# Side-chain changes in a minibinder for ferredoxin:thioredoxin reductase

The target was ferredoxin:thioredoxin reductase: MSWYERLKKNAEKNAEKNHMSLCPDSEQLDSLIKGLVENRERYGYPSCPCRVSSGILENDKDIICPCDYRTPDVEEYGMCYCALYVHKDVHEGKSPLEPIPERRPYEKQLGSLGFE

The starting binder was: QLSKKEKKLKKKKKIVYKFFKKKFDQFRNNSFFKKVFIKALSGSSPFSTFLMAQILQQMIDVYKFVLN

The predicted pose of the binder on its target:
Amino acid sequence: MSWYERLKKNAEKNAEKNHMSLCPDSEQLDSLIKGLVENRERYGYPSCPCRVSSGILENDKDIICPCDYRTPDVEEYGMCYCALYVHKDVHEGKSPLEPIPERRPYEKQLGSLGFE
Amino acid sequence: QLSKKEKKLKKKKKIVYKFFKKKFDQFRNNSFFKKVFIKALSGSSPFSTFLMAQILQQMIDVYKFVLN
Repeated sequence: MSWYERLKKNAEKNAEKNHMSLCPDSEQLDSLIKGLVENRERYGYPSCPCRVSSGILENDKDIICPCDYRTPDVEEYGMCYCALYVHKDVHEGKSPLEPIPERRPYEKQLGSLGFE
Repeated sequence: QLSKKEKKLKKKKKIVYKFFKKKFDQFRNNSFFKKVFIKALSGSSPFSTFLMAQILQQMIDVYKFVLN
């Protein structure tokens, strides 16, 4: 089983278990899963494709998909940061698509630069 | 000679530059971002347009945080 298939199946199961949906745009969903596969190949873990990855696992644990911020963002704003996971209202086209605030603390965002 | 204020500002600008460069390099080298960018330019996908707006907003927010 390819990593694409593994990560997509994991996302589908995780969404169902957490009473969420996945991005309803099938081409966008495909691109998001490919982004996770590319990050896994590049860094060794499927970090969020819409965030800057440091390449250091200990610094990026919070943004390994599904990230630490996914559930509160879906509950509060209807979608996670990259919109891979969405509230059912968003999935059904009942809610507008607007940028959401970054819940990840700035210290962690800047820490992704990997300064030495 | 640079003052303490000027040295601190130069360090902040360097941090912002490094963050934007790393994000741009990841964006440029990732087929996912290329597909999303093209779809957003065509206006054919609300989710691609949303994602480009999300990325732009993050860059603005980091700029404001570091320089303030």

All structures and effects on binding were computed rather than measured.

## Arginine in place of Asn30, tyrosine in place of Gln58

In the starting binder, the first parent, loop residue Asn30 hydrogen-bonded to target Glu38, and Gln58 in helix 3 lay against target Tyr81. Together, the changes were predicted to be strongly deleterious. No reliable complex emerged, and neither could be blamed individually.

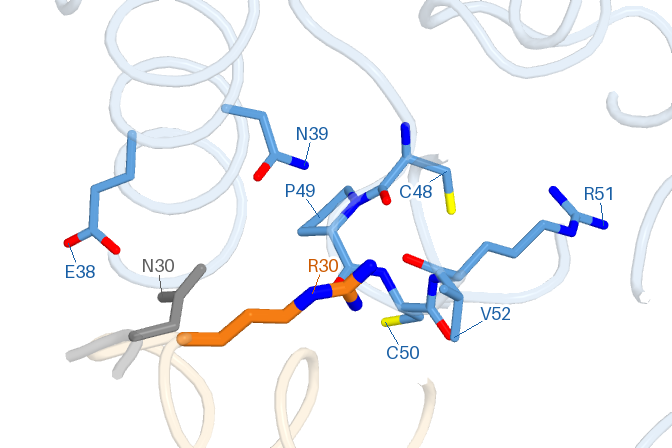
Arginine (orange) in place of Asn30 (gray), overlaid on the parent's pose near target Glu38 and Asn39 (blue). Throughout, dashed lines are the polar contacts of just the one model drawn; the text counts only contacts that most of the models share.

## Glutamate in place of Val62

Val62 in helix 3 only grazed target Tyr106, Gln109 and Leu110. With glutamate there, predicted affinity fell sharply. The binder could not be placed confidently, perhaps because a charge was poorly accommodated beside this largely nonpolar patch.

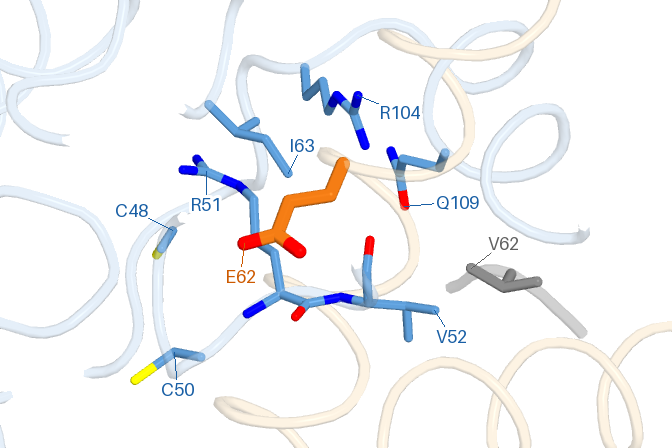
Glutamate in place of Val62, overlaid on the parent's pose, with target Arg104 and Gln109.

## Serine in place of Phe19

Phe19 in helix 1 rested on target Val52 and Leu113. Serine was computed to be highly unfavorable. It still touched Leu113 and hydrogen-bonded to its backbone, but binder Lys22 lost its contacts. The new bond probably could not replace a large hydrophobic ring.

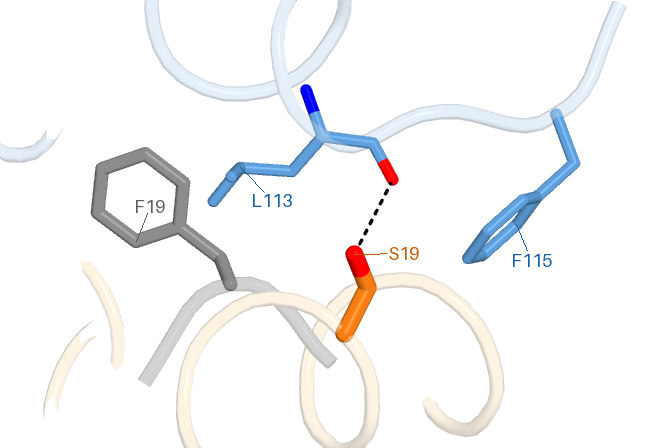
Serine in place of Phe19 near target Leu113 and Phe115, with the parent overlaid on the new pose.

## Aspartate in place of Asn29, tryptophan in place of Gln54

The backbone of Asn29 in helix 1 hydrogen-bonded to target Arg42. Gln54 in helix 3 bonded to the target backbone at Tyr81 and Ile100 and touched Pro99. The paired changes were expected to reduce affinity greatly. No dependable pose remained; losing glutamine's amide was a plausible cause, although aspartate may have contributed.

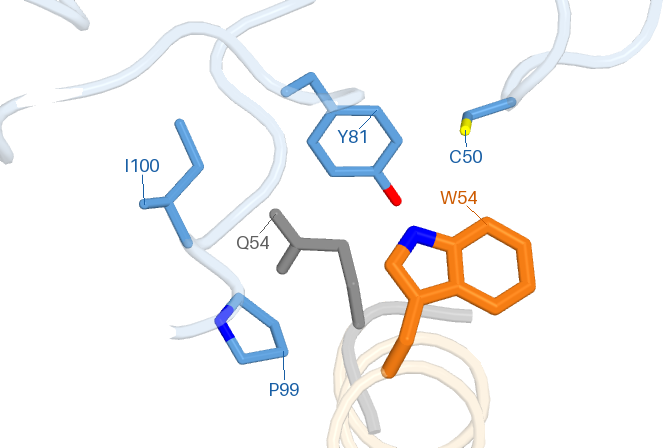
Tryptophan in place of Gln54, with target Tyr81, Pro99 and Ile100.

## Arginine in place of Phe33, aspartate in place of Phe50

Phe33 in helix 2 had no persistent target contact, whereas Phe50 in helix 3 covered target Met79, Ala83, Leu97, Glu98 and Pro99. The calculation strongly disfavored this design and left its binding mode unresolved. Burying aspartate on that mostly hydrophobic surface was probably costly, but its effect was not isolated.

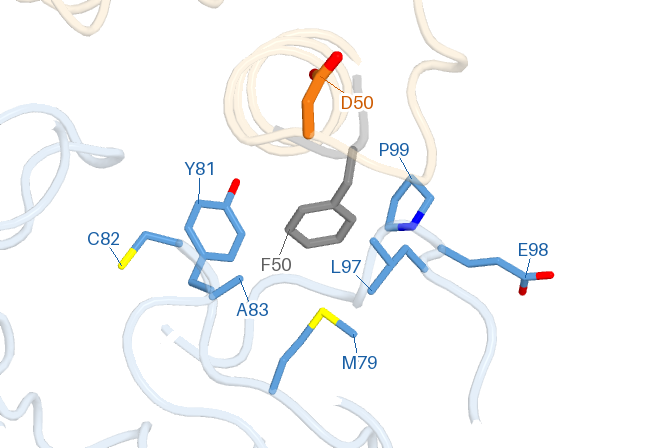
Aspartate in place of Phe50, overlaid on the parent's pose near target Met79, Leu97 and Pro99.

## Asparagine in place of Gln26

Gln26 in helix 1 touched target Val52 and hydrogen-bonded to the backbone of target Ser53. Shortening it was predicted to be beneficial, and this design became the parent. Asparagine kept only the Val52 contact, while binder Ile15, Phe33 and Gln54 gained interactions with target Gly114, Cys50 and Tyr81, respectively. The binder may have settled better overall, despite contacts lost by its Phe19 and Lys22.

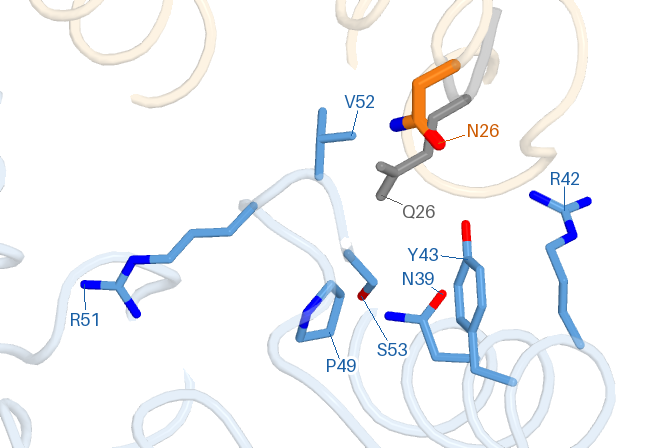
Asparagine in place of Gln26, with target Val52 and Ser53.

## Leucine in place of Phe19

Binder Phe19 now lay against target Leu110 and Leu113. Predicted affinity fell steeply with leucine, and no convincing complex was obtained. Hydrophobicity alone seemed insufficient to stand in for the flat ring.

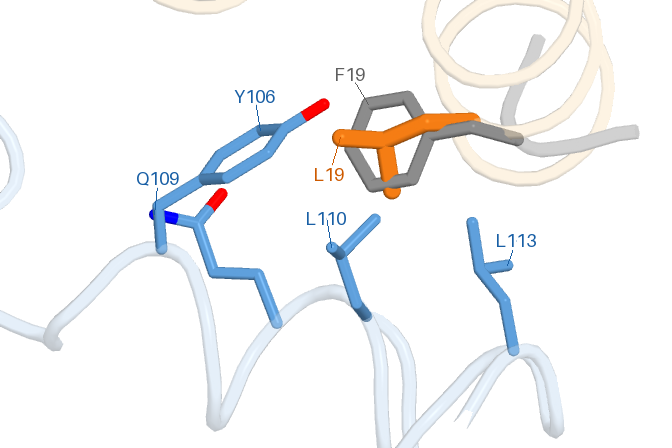
Leucine in place of Phe19, with target Leu110 and Leu113.

## Glutamate in place of Asp61

Asp61 in helix 3 leaned on target Tyr106. The longer acid was computed to be unfavorable. It merely brushed target Glu102 and Tyr106, and packing was lost elsewhere, although hydrogen bonds formed to target Asp25 and Gln28. With charge unchanged, the extra length probably spoiled the fit.

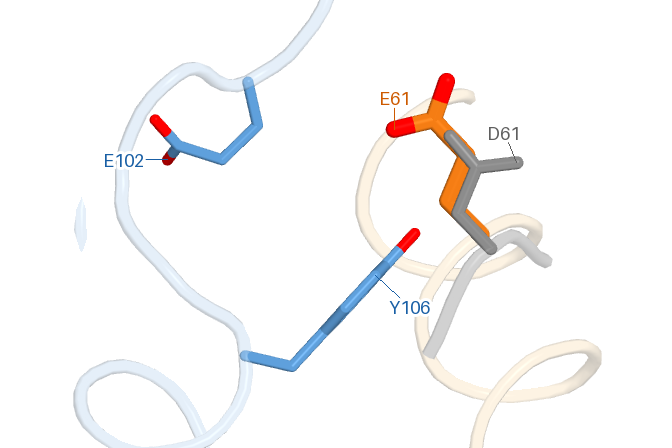
Glutamate in place of Asp61, with target Glu102 and Tyr106.

## Asparagine in place of Gln58

In the parent, Gln58 touched target Glu102 and hydrogen-bonded to target Gln109. Asparagine was expected to enhance affinity and was carried forward alongside Asn26. The bond to Gln109 persisted, and binder Phe19 now reached that residue too. A shorter, less flexible amide may have made the same bond at a lower entropic cost.

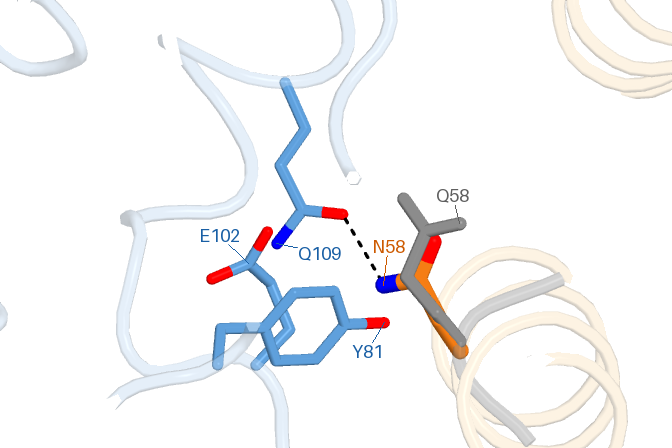
Asparagine in place of Gln58, with target Tyr81, Glu102 and Gln109.

## Glutamine in place of Phe19

The new parent's Phe19 spanned target Gln109, Leu110 and Leu113. Glutamine was predicted to be severely deleterious. It left all three for target Phe115, while binder Asn26 and Phe33 lost contact with the target's Cys50–Val52 loop. A polar side chain apparently could not hold helix 1 in position on the leucines.

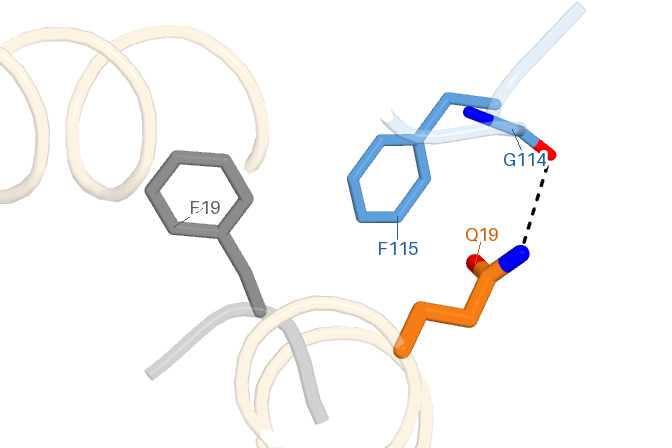
Glutamine in place of Phe19 near target Gly114 and Phe115, with the parent overlaid on the new pose.

## Alanine in place of Phe47

Phe47 in helix 3 contacted target Cys23, Asp25, Gln28, Ala83 and Leu97. Predicted affinity fell on truncation to alanine. Only the Gln28 contact survived, suggesting that a methyl group left this site underfilled.

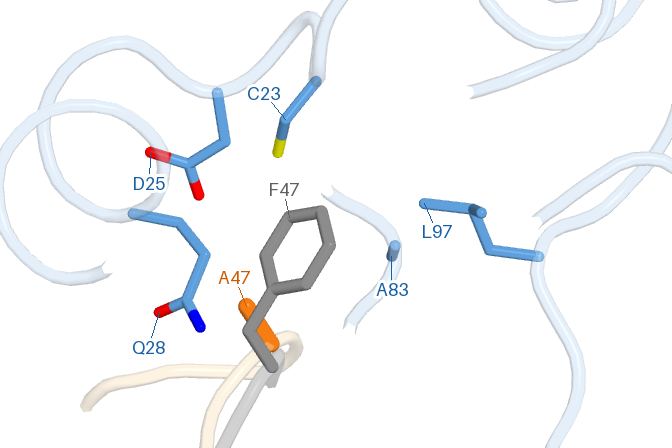
Alanine in place of Phe47, with target Cys23, Gln28 and Leu97.

## Leucine in place of Phe19, serine in place of Val62

Binder Phe19 sat on target Gln109, Leu110 and Leu113, and binder Val62 on target Tyr106. The combination was heavily disfavored by the calculation. Leucine touched target Leu110 and Phe115, while serine stayed against Tyr106. Given its earlier result alone, leucine could have accounted for the loss; serine's share remained unknown.

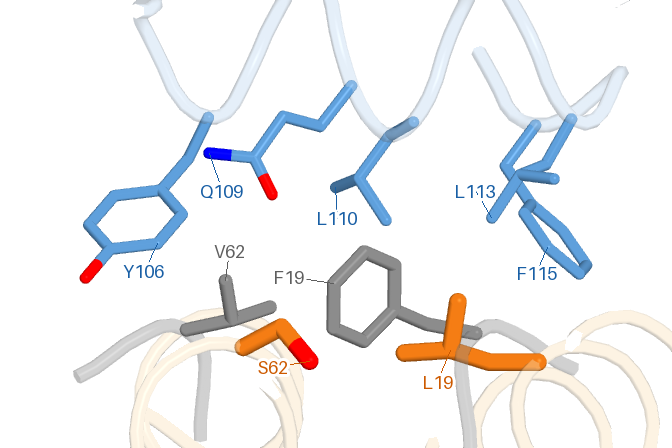
Leucine in place of Phe19 and serine in place of Val62, with target Tyr106, Leu110 and Phe115.

## Asparagine in place of Phe47

Binder Phe47 bridged the target's polar Asp25 and Gln28 and its nonpolar Cys23, Ala83 and Leu97. Asparagine was expected to reduce affinity. It hydrogen-bonded to Asp25 and touched Gln28 but, like alanine, lost the nonpolar partners, which therefore seemed to matter more than the added bond.

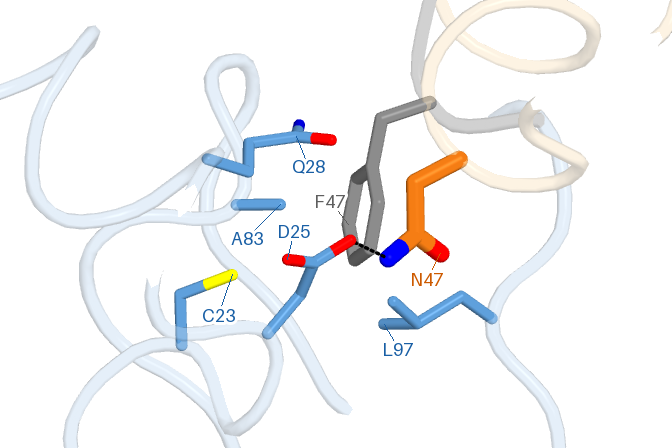
Asparagine in place of Phe47, with target Asp25, Gln28 and Leu97.

## Valine in place of Phe19

This design put a small branched side chain where binder Phe19 met target Gln109, Leu110 and Leu113. It was computed to be unfavorable. Valine contacted target Leu113 and Phe115, probably lacking the ring's reach across the original patch. The contacts did not explain why its penalty was milder than leucine's.

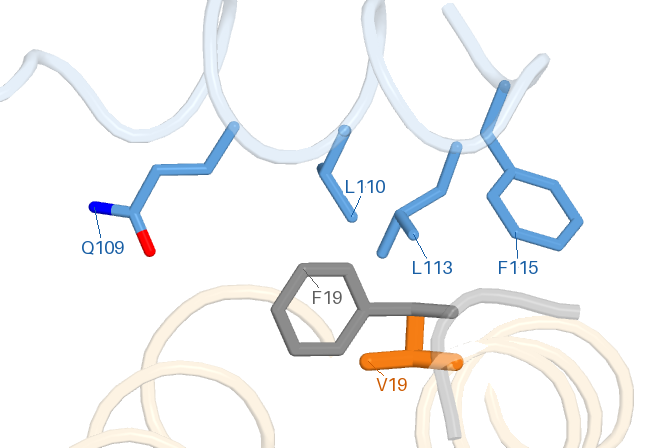
Valine in place of Phe19, with target Leu110, Leu113 and Phe115.

## Tyrosine in place of Leu51

Leu51 in helix 3 nestled against target Cys50 and Cys82. Tyrosine was predicted to be deleterious. It retained only Cys50; binder Phe33 lost its packing and binder Gln54 a hydrogen bond. The bulkier ring may have displaced these residues, outweighing a new salt bridge from binder Lys39 to target Asp25.

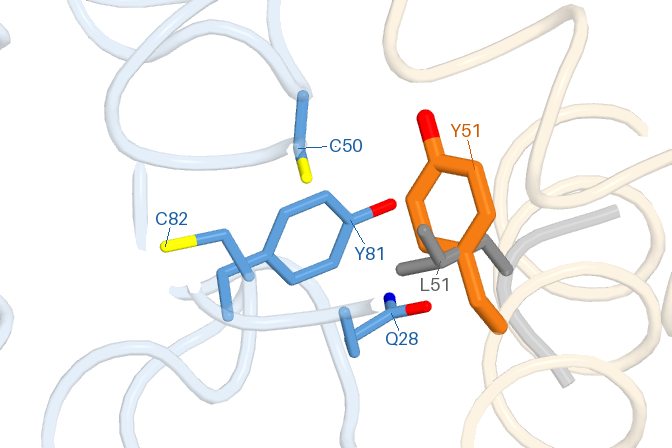
Tyrosine in place of Leu51, with target Cys50, Tyr81 and Cys82.

## Glutamine in place of Lys23, methionine in place of Phe33

Lys23 in helix 1 touched target Val52, and Phe33 in helix 2 touched target Cys50 and Arg51. Predicted affinity rose, and both changes were kept. Glutamine only skimmed Val52, and methionine made marginal contact with target Pro49 and Cys50, while binder Lys18 gained a salt bridge to target Glu116. That bridge may have helped, but neither change could be credited alone.

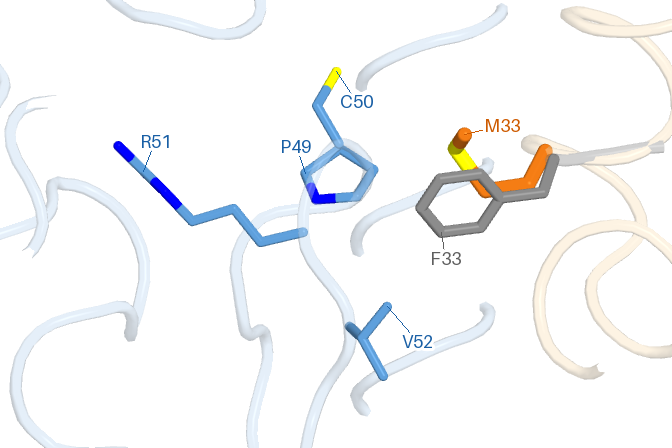
Methionine in place of Phe33, with target Pro49, Cys50 and Arg51.

## What the predictions favored

The best design carried glutamine in place of Lys23, asparagine in place of both Gln26 and Gln58, and methionine in place of Phe33. Its predicted affinity was far above that of the starting binder.

Its sequence was: QLSKKEKKLKKKKKIVYKFFKKQFDNFRNNSFMKKVFIKALSGSSPFSTFLMAQILQNMIDVYKFVLN

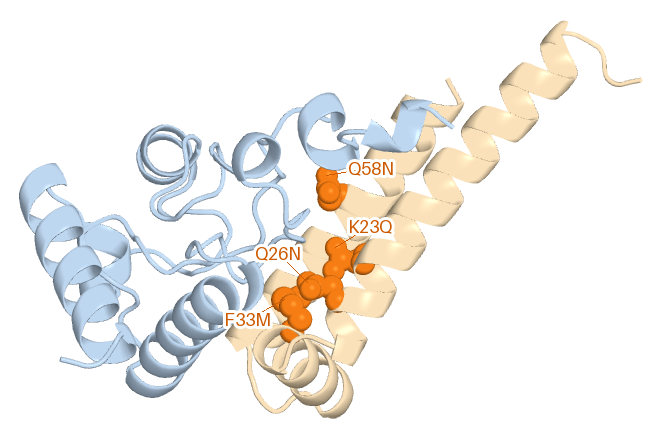
The final complex, with the target pale blue, the binder pale orange and the changed side chains as orange spheres.

The predictions favored aromatic anchors on the binder: Phe19 against target Leu110 and Leu113, Phe47 against target Cys23 and Leu97, and probably Phe50 against target Met79 and Pro99. Binder Phe32, on target Leu32 and Pro49, and binder Phe65, on target Tyr106 and Leu110, also carried the interface but were never varied.

Short polar side chains were preferred at binder Asn26, Asn58 and Asp61, facing target Val52, Gln109 and Tyr106, respectively. The modelled interface also included hydrogen bonds from binder Gln54 to the target backbone and from binder Ser31 to target Glu38, plus salt bridges from binder lysines to target Glu27 and Glu116, none tested in isolation.

The calculations argued against smaller or polar replacements for binder Phe19 and Phe47, even when these added a hydrogen bond, and against a bulky ring at position 51, a longer acid at 61 or a negative charge at 62.